Researcher: How does a binder cover a greasy helical surface while accommodating the charges around it? The target is a bacterial glutathione S-transferase domain-containing protein, and the design is an 84-residue minibinder.

Target: MFESGAILLYLAEKTGKFLPQESKARSKVIQWLMFQMSGVGPMMGQANVFYRYFPEKIQPAIDRYQKEGRRLFEVMDGQLAQNPYLAGDEYTIADIATFPWVRIHEWSGISIDGLTHLQRWMNEIAARPAVVKGLTVPPPSNVSDDERAKQIRNMVTR

Starting binder: SNIEIITIKVGELTMLLPFDKEDANETIKKVEEELGDELPELSDDLLESMMISLMQKAVRIEVISIPRDLATEEEFEAFLKELN

Here is the predicted structure of the unmutated complex.
Amino acid sequence: MFESGAILLYLAEKTGKFLPQESKARSKVIQWLMFQMSGVGPMMGQANVFYRYFPEKIQPAIDRYQKEGRRLFEVMDGQLAQNPYLAGDEYTIADIATFPWVRIHEWSGISIDGLTHLQRWMNEIAARPAVVKGLTVPPPSNVSDDERAKQIRNMVTR
Amino acid sequence: SNIEIITIKVGELTMLLPFDKEDANETIKKVEEELGDELPELSDDLLESMMISLMQKAVRIEVISIPRDLATEEEFEAFLKELN
């Protein structure tokens, strides 16, 4: 069971919010939640390891995970051309789960150039007051992005 | 250990929750213990902020979470092969 997806689903079920009750709409939200949990997160995570954290560049690994990350973003862009949000007309836990990953696309080395619907979606969610507030918890690290990458790199190589 | 401590702020409330990367049940139990009766009372904005915070922490943990039992360069190379 993926940790973050299960927690979001628990919270949405407990509160009745960010998850529609009608079975087809609910199933669509869960499908897009699983898209993030099984695709976007894992592929971008591996891109981060090889592109940012691993001490030597293994270019075939970098290319594999960055290209798959881009492909997943292209799938999202196609869906967002037809819908304001990933699972349809409503903002749901599918969007909440996926936005923080798309937000770090530059860190992962994955371009969103040309993905105008994804960019619109990302910018709209980033501007939500509750999202702005939510991104300040946990507090920003006291170390630079370069120092954080060095710390993680040391963990990977030992 | 796979357990990290998550800081979550909901309004003025600050929680330190154990986050088990591979066992959502422990995290859910702690959320239920600390906020169970209050969850249905949360505004949409506070709930959204909480969910975003959890996902942002999960993004950071997912990036850092390498199996700690990789003891040698050879075991690490084997782990990399499993990713393919």
């Amino acid at each position: 069971m993926f940790e973050s997806g299960a927690i979001l689903l628990y919270l949405a079920e407990k509160t009745g919010k960010f998850l529609p009750q009608e079975s087809k709409a609910r199933s669509k939200v869960i499908q897009w939640l699983m898209f993030q949990m099984s695709g976007v997160g894992p592929m971008m995570g591996q891109a981060n390891v090889f592109y940012r954290y691993f001490p030597e560049k293994i270019q075939p690994a970098i290319d594999r995970y960055q290209k798959e990350g881009r492909r997943l973003f292209e799938v999202m862009d196609g869906q967002l051309a037809q819908n304001p949000y990933l699972a349809g007309d409503e903002y749901t836990i599918a969007d909440i789960a996926t936005f923080p990953w798309v937000r770090i696309h530059e860190w992962s080395g994955i371009s969103i150039d040309g993905l105008t619907h994804l960019q619109r979606w990302m910018n709209e969610i980033a501007a939500r007051p509750a999202v702005v507030k939510g991104l300040t918890v946990p507090p920003p690290s006291n170390v630079s992005d370069d120092e954080r990458a060095k710390q993680i790199r040391n963990m990977v190589t030992r | 250990s796979n357990i990290e401590i998550i800081t979550i702020k909901v309004g003025e409330l600050t929680m330190l929750l154990p986050f088990d990367k591979e066992d959502a049940n422990e995290t859910i139990k702690k959320v239920e213990e600390e906020l169970g009766d209050e969850l249905p009372e949360l505004s949409d904005d506070l709930l959204e902020s909480m969910m975003i915070s959890l996902m942002q922490k999960a993004v950071r943990i997912e990036v850092i979470s390498i199996p700690r039992d990789l003891a040698t360069e050879e075991e690490f190379e084997a782990f990399l092969k499993e990713l393919n």

Modeller: Every structure and effect here comes from structure prediction, with no binding measurements behind it. Each binder mutant is compared with the reference, the best design so far.

Researcher: Does leucine 80 to valine tighten or loosen binding?

Modeller: Seemingly neither, by prediction. In the binder's third helix, leucine rests against target Phe50 and Phe54, while valine meets target Ile58. One hydrophobic contact may substitute for another. The reference stands.

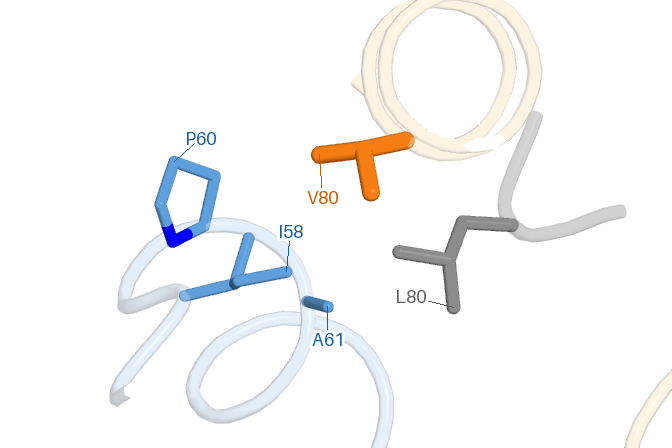
Leucine 80 to valine, overlaid near target Ile58, Pro60 and Ala61, with the old side chain gray, the new orange and target residues blue. Dashes in these pictures mark polar contacts in a single prediction; the text follows the consensus of the predictions, so the two can differ.

Researcher: What happens to affinity with leucine 39 to glutamate?

Modeller: Predicted affinity holds steady. This loop position loses target Tyr10, Leu11 and Lys14, but the binder shifts and its Val63 backbone hydrogen-bonds to target Tyr53, perhaps compensating. Leucine stays.

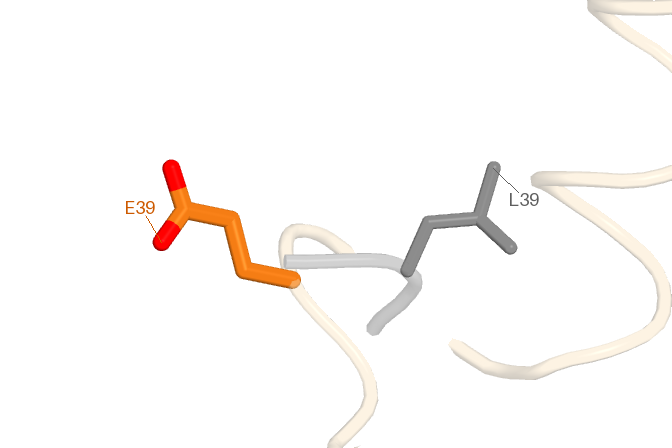
Leucine 39 to glutamate, overlaid, with no target residue close enough to draw.

Researcher: Is lysine 9 to leucine tolerated?

Modeller: Yes, with computed affinity unchanged. Neither side chain holds onto the target from this first-strand position, although the pose moves. The substitution is not carried forward.

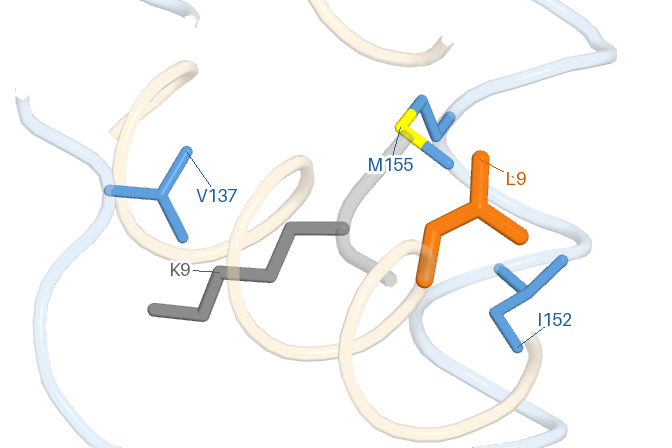
Lysine 9 to leucine, with target Val137, Ile152 and Met155.

Researcher: Glutamate 48 to lysine: keep or toss?

Modeller: Toss; predicted binding worsens sharply. From the second helix, glutamate hydrogen-bonds to target Tyr91 and forms a salt bridge with target Arg128. The mutant cannot be placed reliably, but reversing the charge plausibly spoils both interactions.

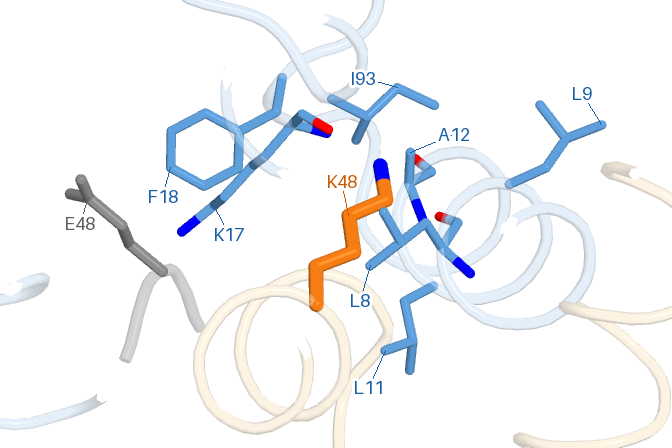
Glutamate 48 to lysine, laid onto the earlier pose near target Lys17, Phe18 and Ile93.

Researcher: Suppose we take methionine 51 to arginine. What happens to binding?

Modeller: Modelled binding decreases greatly. This second-helix methionine nestles among target Leu8, Leu11, Ala12, Phe18, Ile93 and Ile96. No dependable arrangement emerges with arginine, probably because burying a charge among those nonpolar groups is costly.

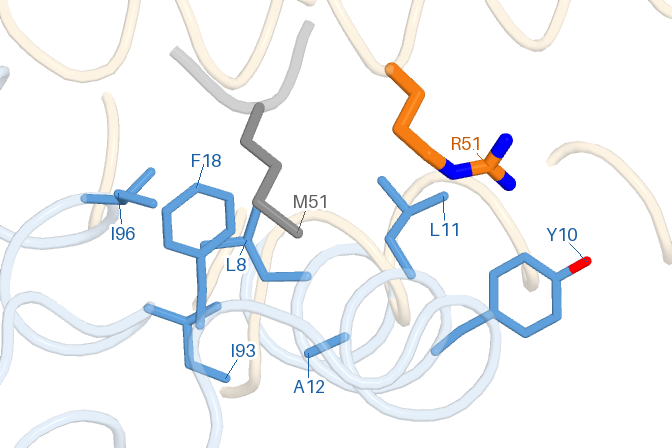
Methionine 51 to arginine, laid onto the earlier pose near target Leu8, Leu11, Phe18 and Ile96.

Researcher: Does asparagine 84 to tyrosine retain, exceed or fall short of the reference's binding?

Modeller: It falls short in the prediction. The terminal asparagine grazes target Arg64, and tyrosine only brushes target Ala61. The cost may lie elsewhere: the pose shifts, separating binder Phe19 from target Ile7 and breaking binder Glu32's salt bridge with target Lys14.

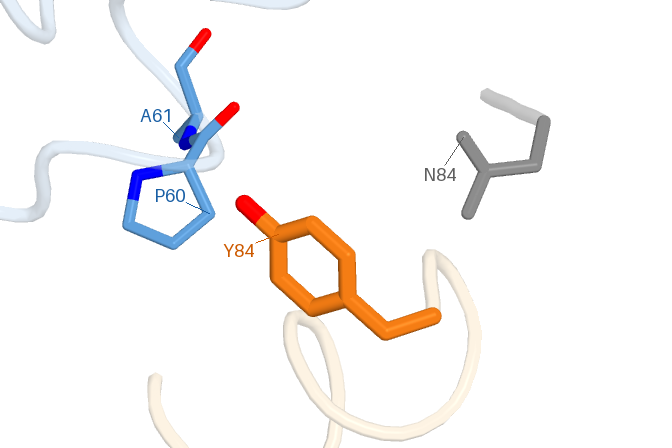
Asparagine 84 to tyrosine, overlaid near target Pro60 and Ala61.

Researcher: With valine 63 to glutamate, is binding tighter or looser?

Modeller: Apparently neither, as modelled. This second-helix valine touches target Asn48 and Tyr53; glutamate hydrogen-bonds to that tyrosine and pairs with target Arg148. Stripping water from the carboxylate may offset those gains. The starting design remains the reference.

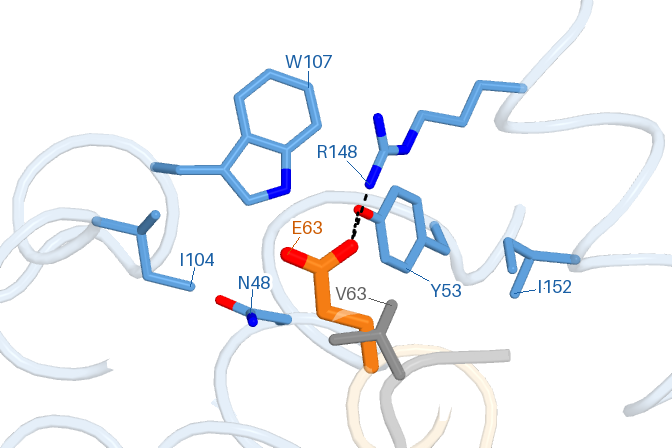
Valine 63 to glutamate, with target Asn48, Tyr53 and Arg148.

Researcher: How does affinity respond to serine 53 to glutamine?

Modeller: Predicted affinity rises substantially. Serine, in the second helix, scarcely reaches target Gly134, whereas glutamine lies against both Gly134 and Val137. Its extra length probably helps, though the pose also shifts, bringing binder Ile66 against target Tyr53. This mutant becomes the reference.

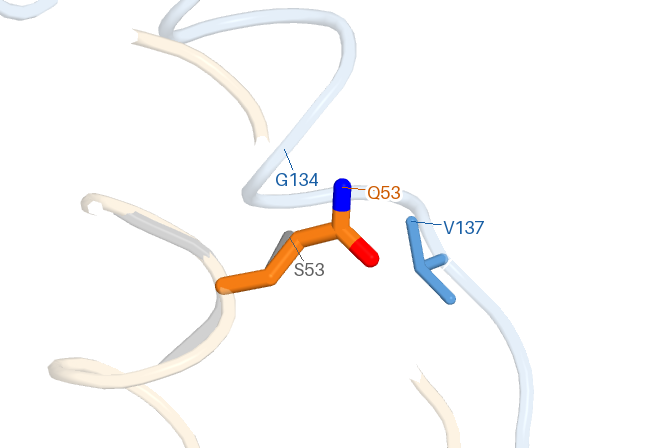
Serine 53 to glutamine, with target Gly134 and Val137.

Researcher: Is proline 67 to methionine tolerated without losing affinity?

Modeller: Yes, and computed affinity even improves. Proline skims target Val156, while methionine settles against target Val49, Tyr53 and Phe54. A flexible nonpolar chain likely suits that aromatic patch, and removing proline may steady the second helix. Met67 joins Gln53 in the reference.

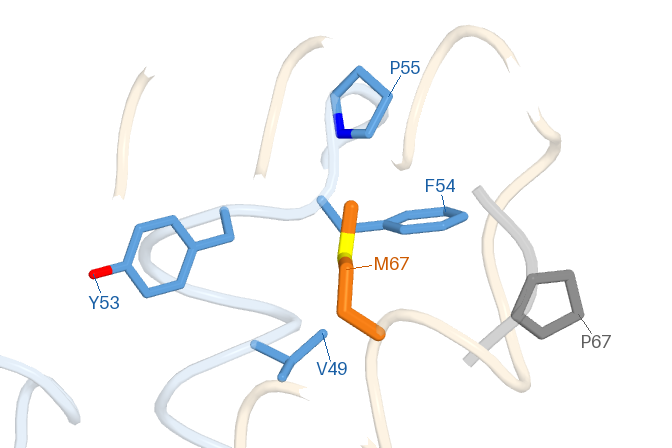
Proline 67 to methionine, overlaid near target Val49, Tyr53 and Phe54.

Researcher: Keep or toss lysine 21 to glutamate?

Modeller: Either; predicted binding is unaffected. The loop lysine leans on target Met1, while glutamate only brushes target Met1, Phe2 and Glu3, suggesting that the original contact contributes little. The reference keeps lysine.

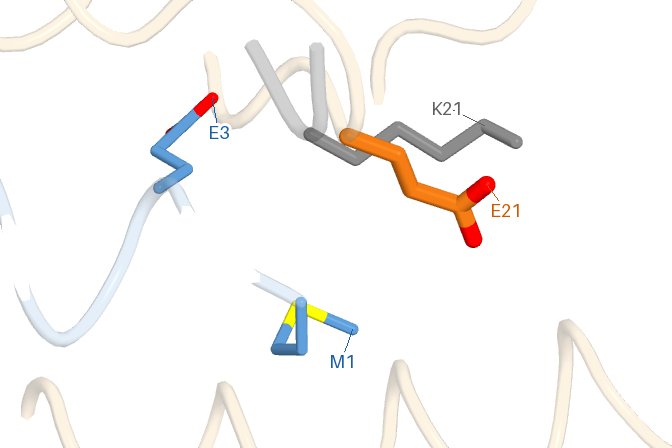
Lysine 21 to glutamate, with target Met1 and Glu3.

Researcher: Suppose aspartate 23 to arginine, alanine 24 to tyrosine and isoleucine 64 to glycine come together. What happens?

Modeller: Binding is expected to decrease. In the loop, binder Arg23 turns a faint contact with target Glu3 into a salt bridge, but approaches the target's positive Arg158. First-helix Tyr24 trades target Glu3 for Ala6, keeping Ile7. Second-helix Gly64 largely surrenders isoleucine's packing against target Ile152, Met155 and Val156. Lost packing or repulsion could be responsible, but no substitution is isolated.

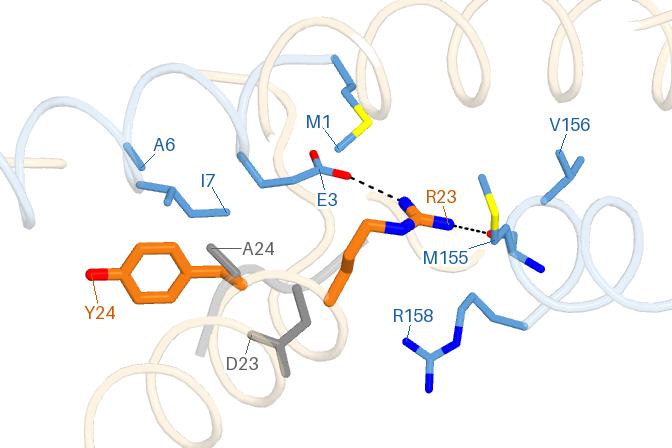
Alanine 24 to tyrosine and aspartate 23 to arginine, with target Glu3, Ala6, Ile7 and Arg158.

Researcher: Does combining glutamate 48 to arginine, phenylalanine 76 to isoleucine and leucine 83 to methionine match, exceed or fall short of the reference?

Modeller: Its predicted binding falls far short. In a shifted pose, binder Arg48 sits beside target Arg158, without glutamate's bonds to target Tyr91 and Arg128. Third-helix Ile76 loses target Arg153, and Met83 in the tail loses light contacts with target Tyr53 and Ile152. The earlier lysine mutant makes charge reversal a suspect, though the others may contribute.

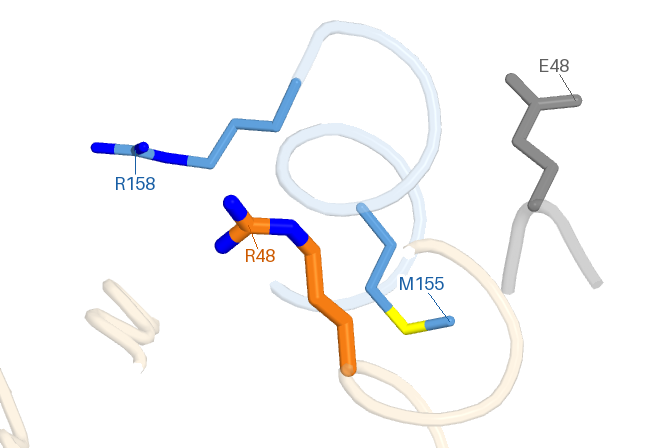
Glutamate 48 to arginine, overlaid near target Met155 and Arg158.

Researcher: Do phenylalanine 19 to valine, glutamate 22 to lysine and valine 59 to serine together tighten or loosen binding?

Modeller: They loosen it, judging by the prediction. Second-strand Val19 loses target Met1 and Ile7, loop Lys22 loses a backbone hydrogen bond to target Glu3, and second-helix Ser59 keeps target Trp101 but loses Pro100. Reduced hydrophobic coverage is a plausible cause, though the individual effects are inseparable.

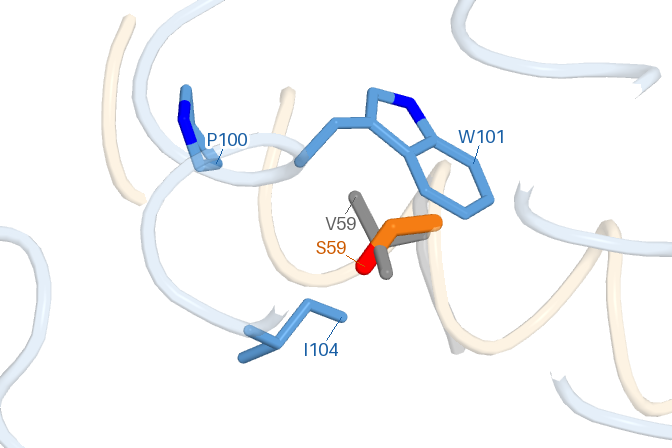
Valine 59 to serine, with target Pro100, Trp101 and Ile104.

Researcher: What happens to affinity with glutamate 4 to tyrosine, lysine 21 to glutamate and lysine 57 to histidine?

Modeller: Modelled affinity rises. First-strand Tyr4 meets target Val156 instead of Met155. Binder Glu21 keeps target Met1 and adds a backbone hydrogen bond to target Glu3. Second-helix His57 grazes target Pro138, where lysine has no lasting contact. Glu21 alone is neutral, so the gain presumably needs one or both companions. All three enter the reference.

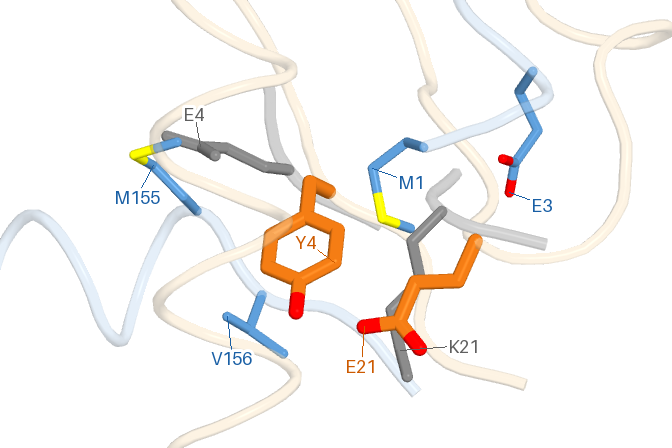
Lysine 21 to glutamate and glutamate 4 to tyrosine, with target Met1, Glu3, Met155 and Val156.

Researcher: Are threonine 27 to methionine, glutamate 77 to aspartate and asparagine 84 to phenylalanine tolerated together?

Modeller: No, predicted affinity drops steeply. First-helix Met27 touches target Ile7 less than threonine does, third-helix Asp77 keeps the salt bridge to target Arg153 but loses the packing, and terminal Phe84 exchanges target Trp107 for Ile152. Both mutants with an aromatic terminus fare poorly, but these contacts do not clearly explain so large a loss.

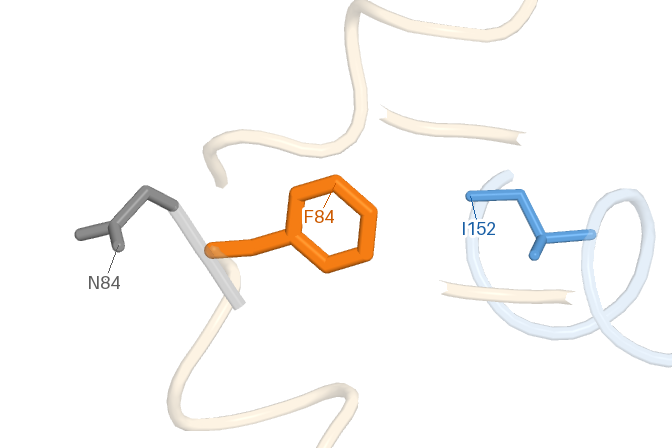
Asparagine 84 to phenylalanine, overlaid near target Ile152.

Researcher: Which design is best overall?

Modeller: The one carrying Tyr4, Glu21, Gln53, His57 and Met67. It is predicted to bind far better than the start, with a confidently modelled interface.

Sequence: SNIYIITIKVGELTMLLPFDEEDANETIKKVEEELGDELPELSDDLLESMMIQLMQHAVRIEVISIMRDLATEEEFEAFLKELN

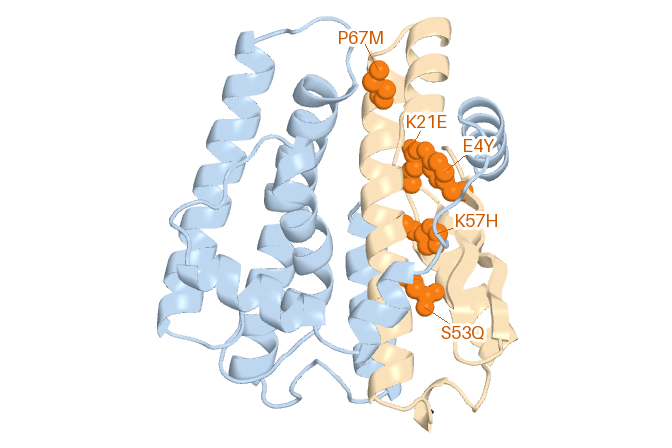
The final complex, with the target pale blue, the binder pale orange and side chains differing from the start as orange spheres.

Researcher: What does this target want from a binder?

Modeller: The predictions favor an interface built around the binder's second helix: acidic Glu48 facing target Tyr91 and Arg128, nonpolar Met51 in the hydrophobic pocket, Gln53 reaching target Val137, and flexible Met67 against target Tyr53 and Phe54. Binder Ile52 and Met55 extend the nonpolar face, though neither is varied. Grouped substitutions suggest, less firmly, preserving hydrophobic bulk at binder positions 19, 59 and 64. An added salt bridge need not help. The predictions disfavor an aromatic residue at binder position 84 and, most clearly, positive charge at 48 or 51.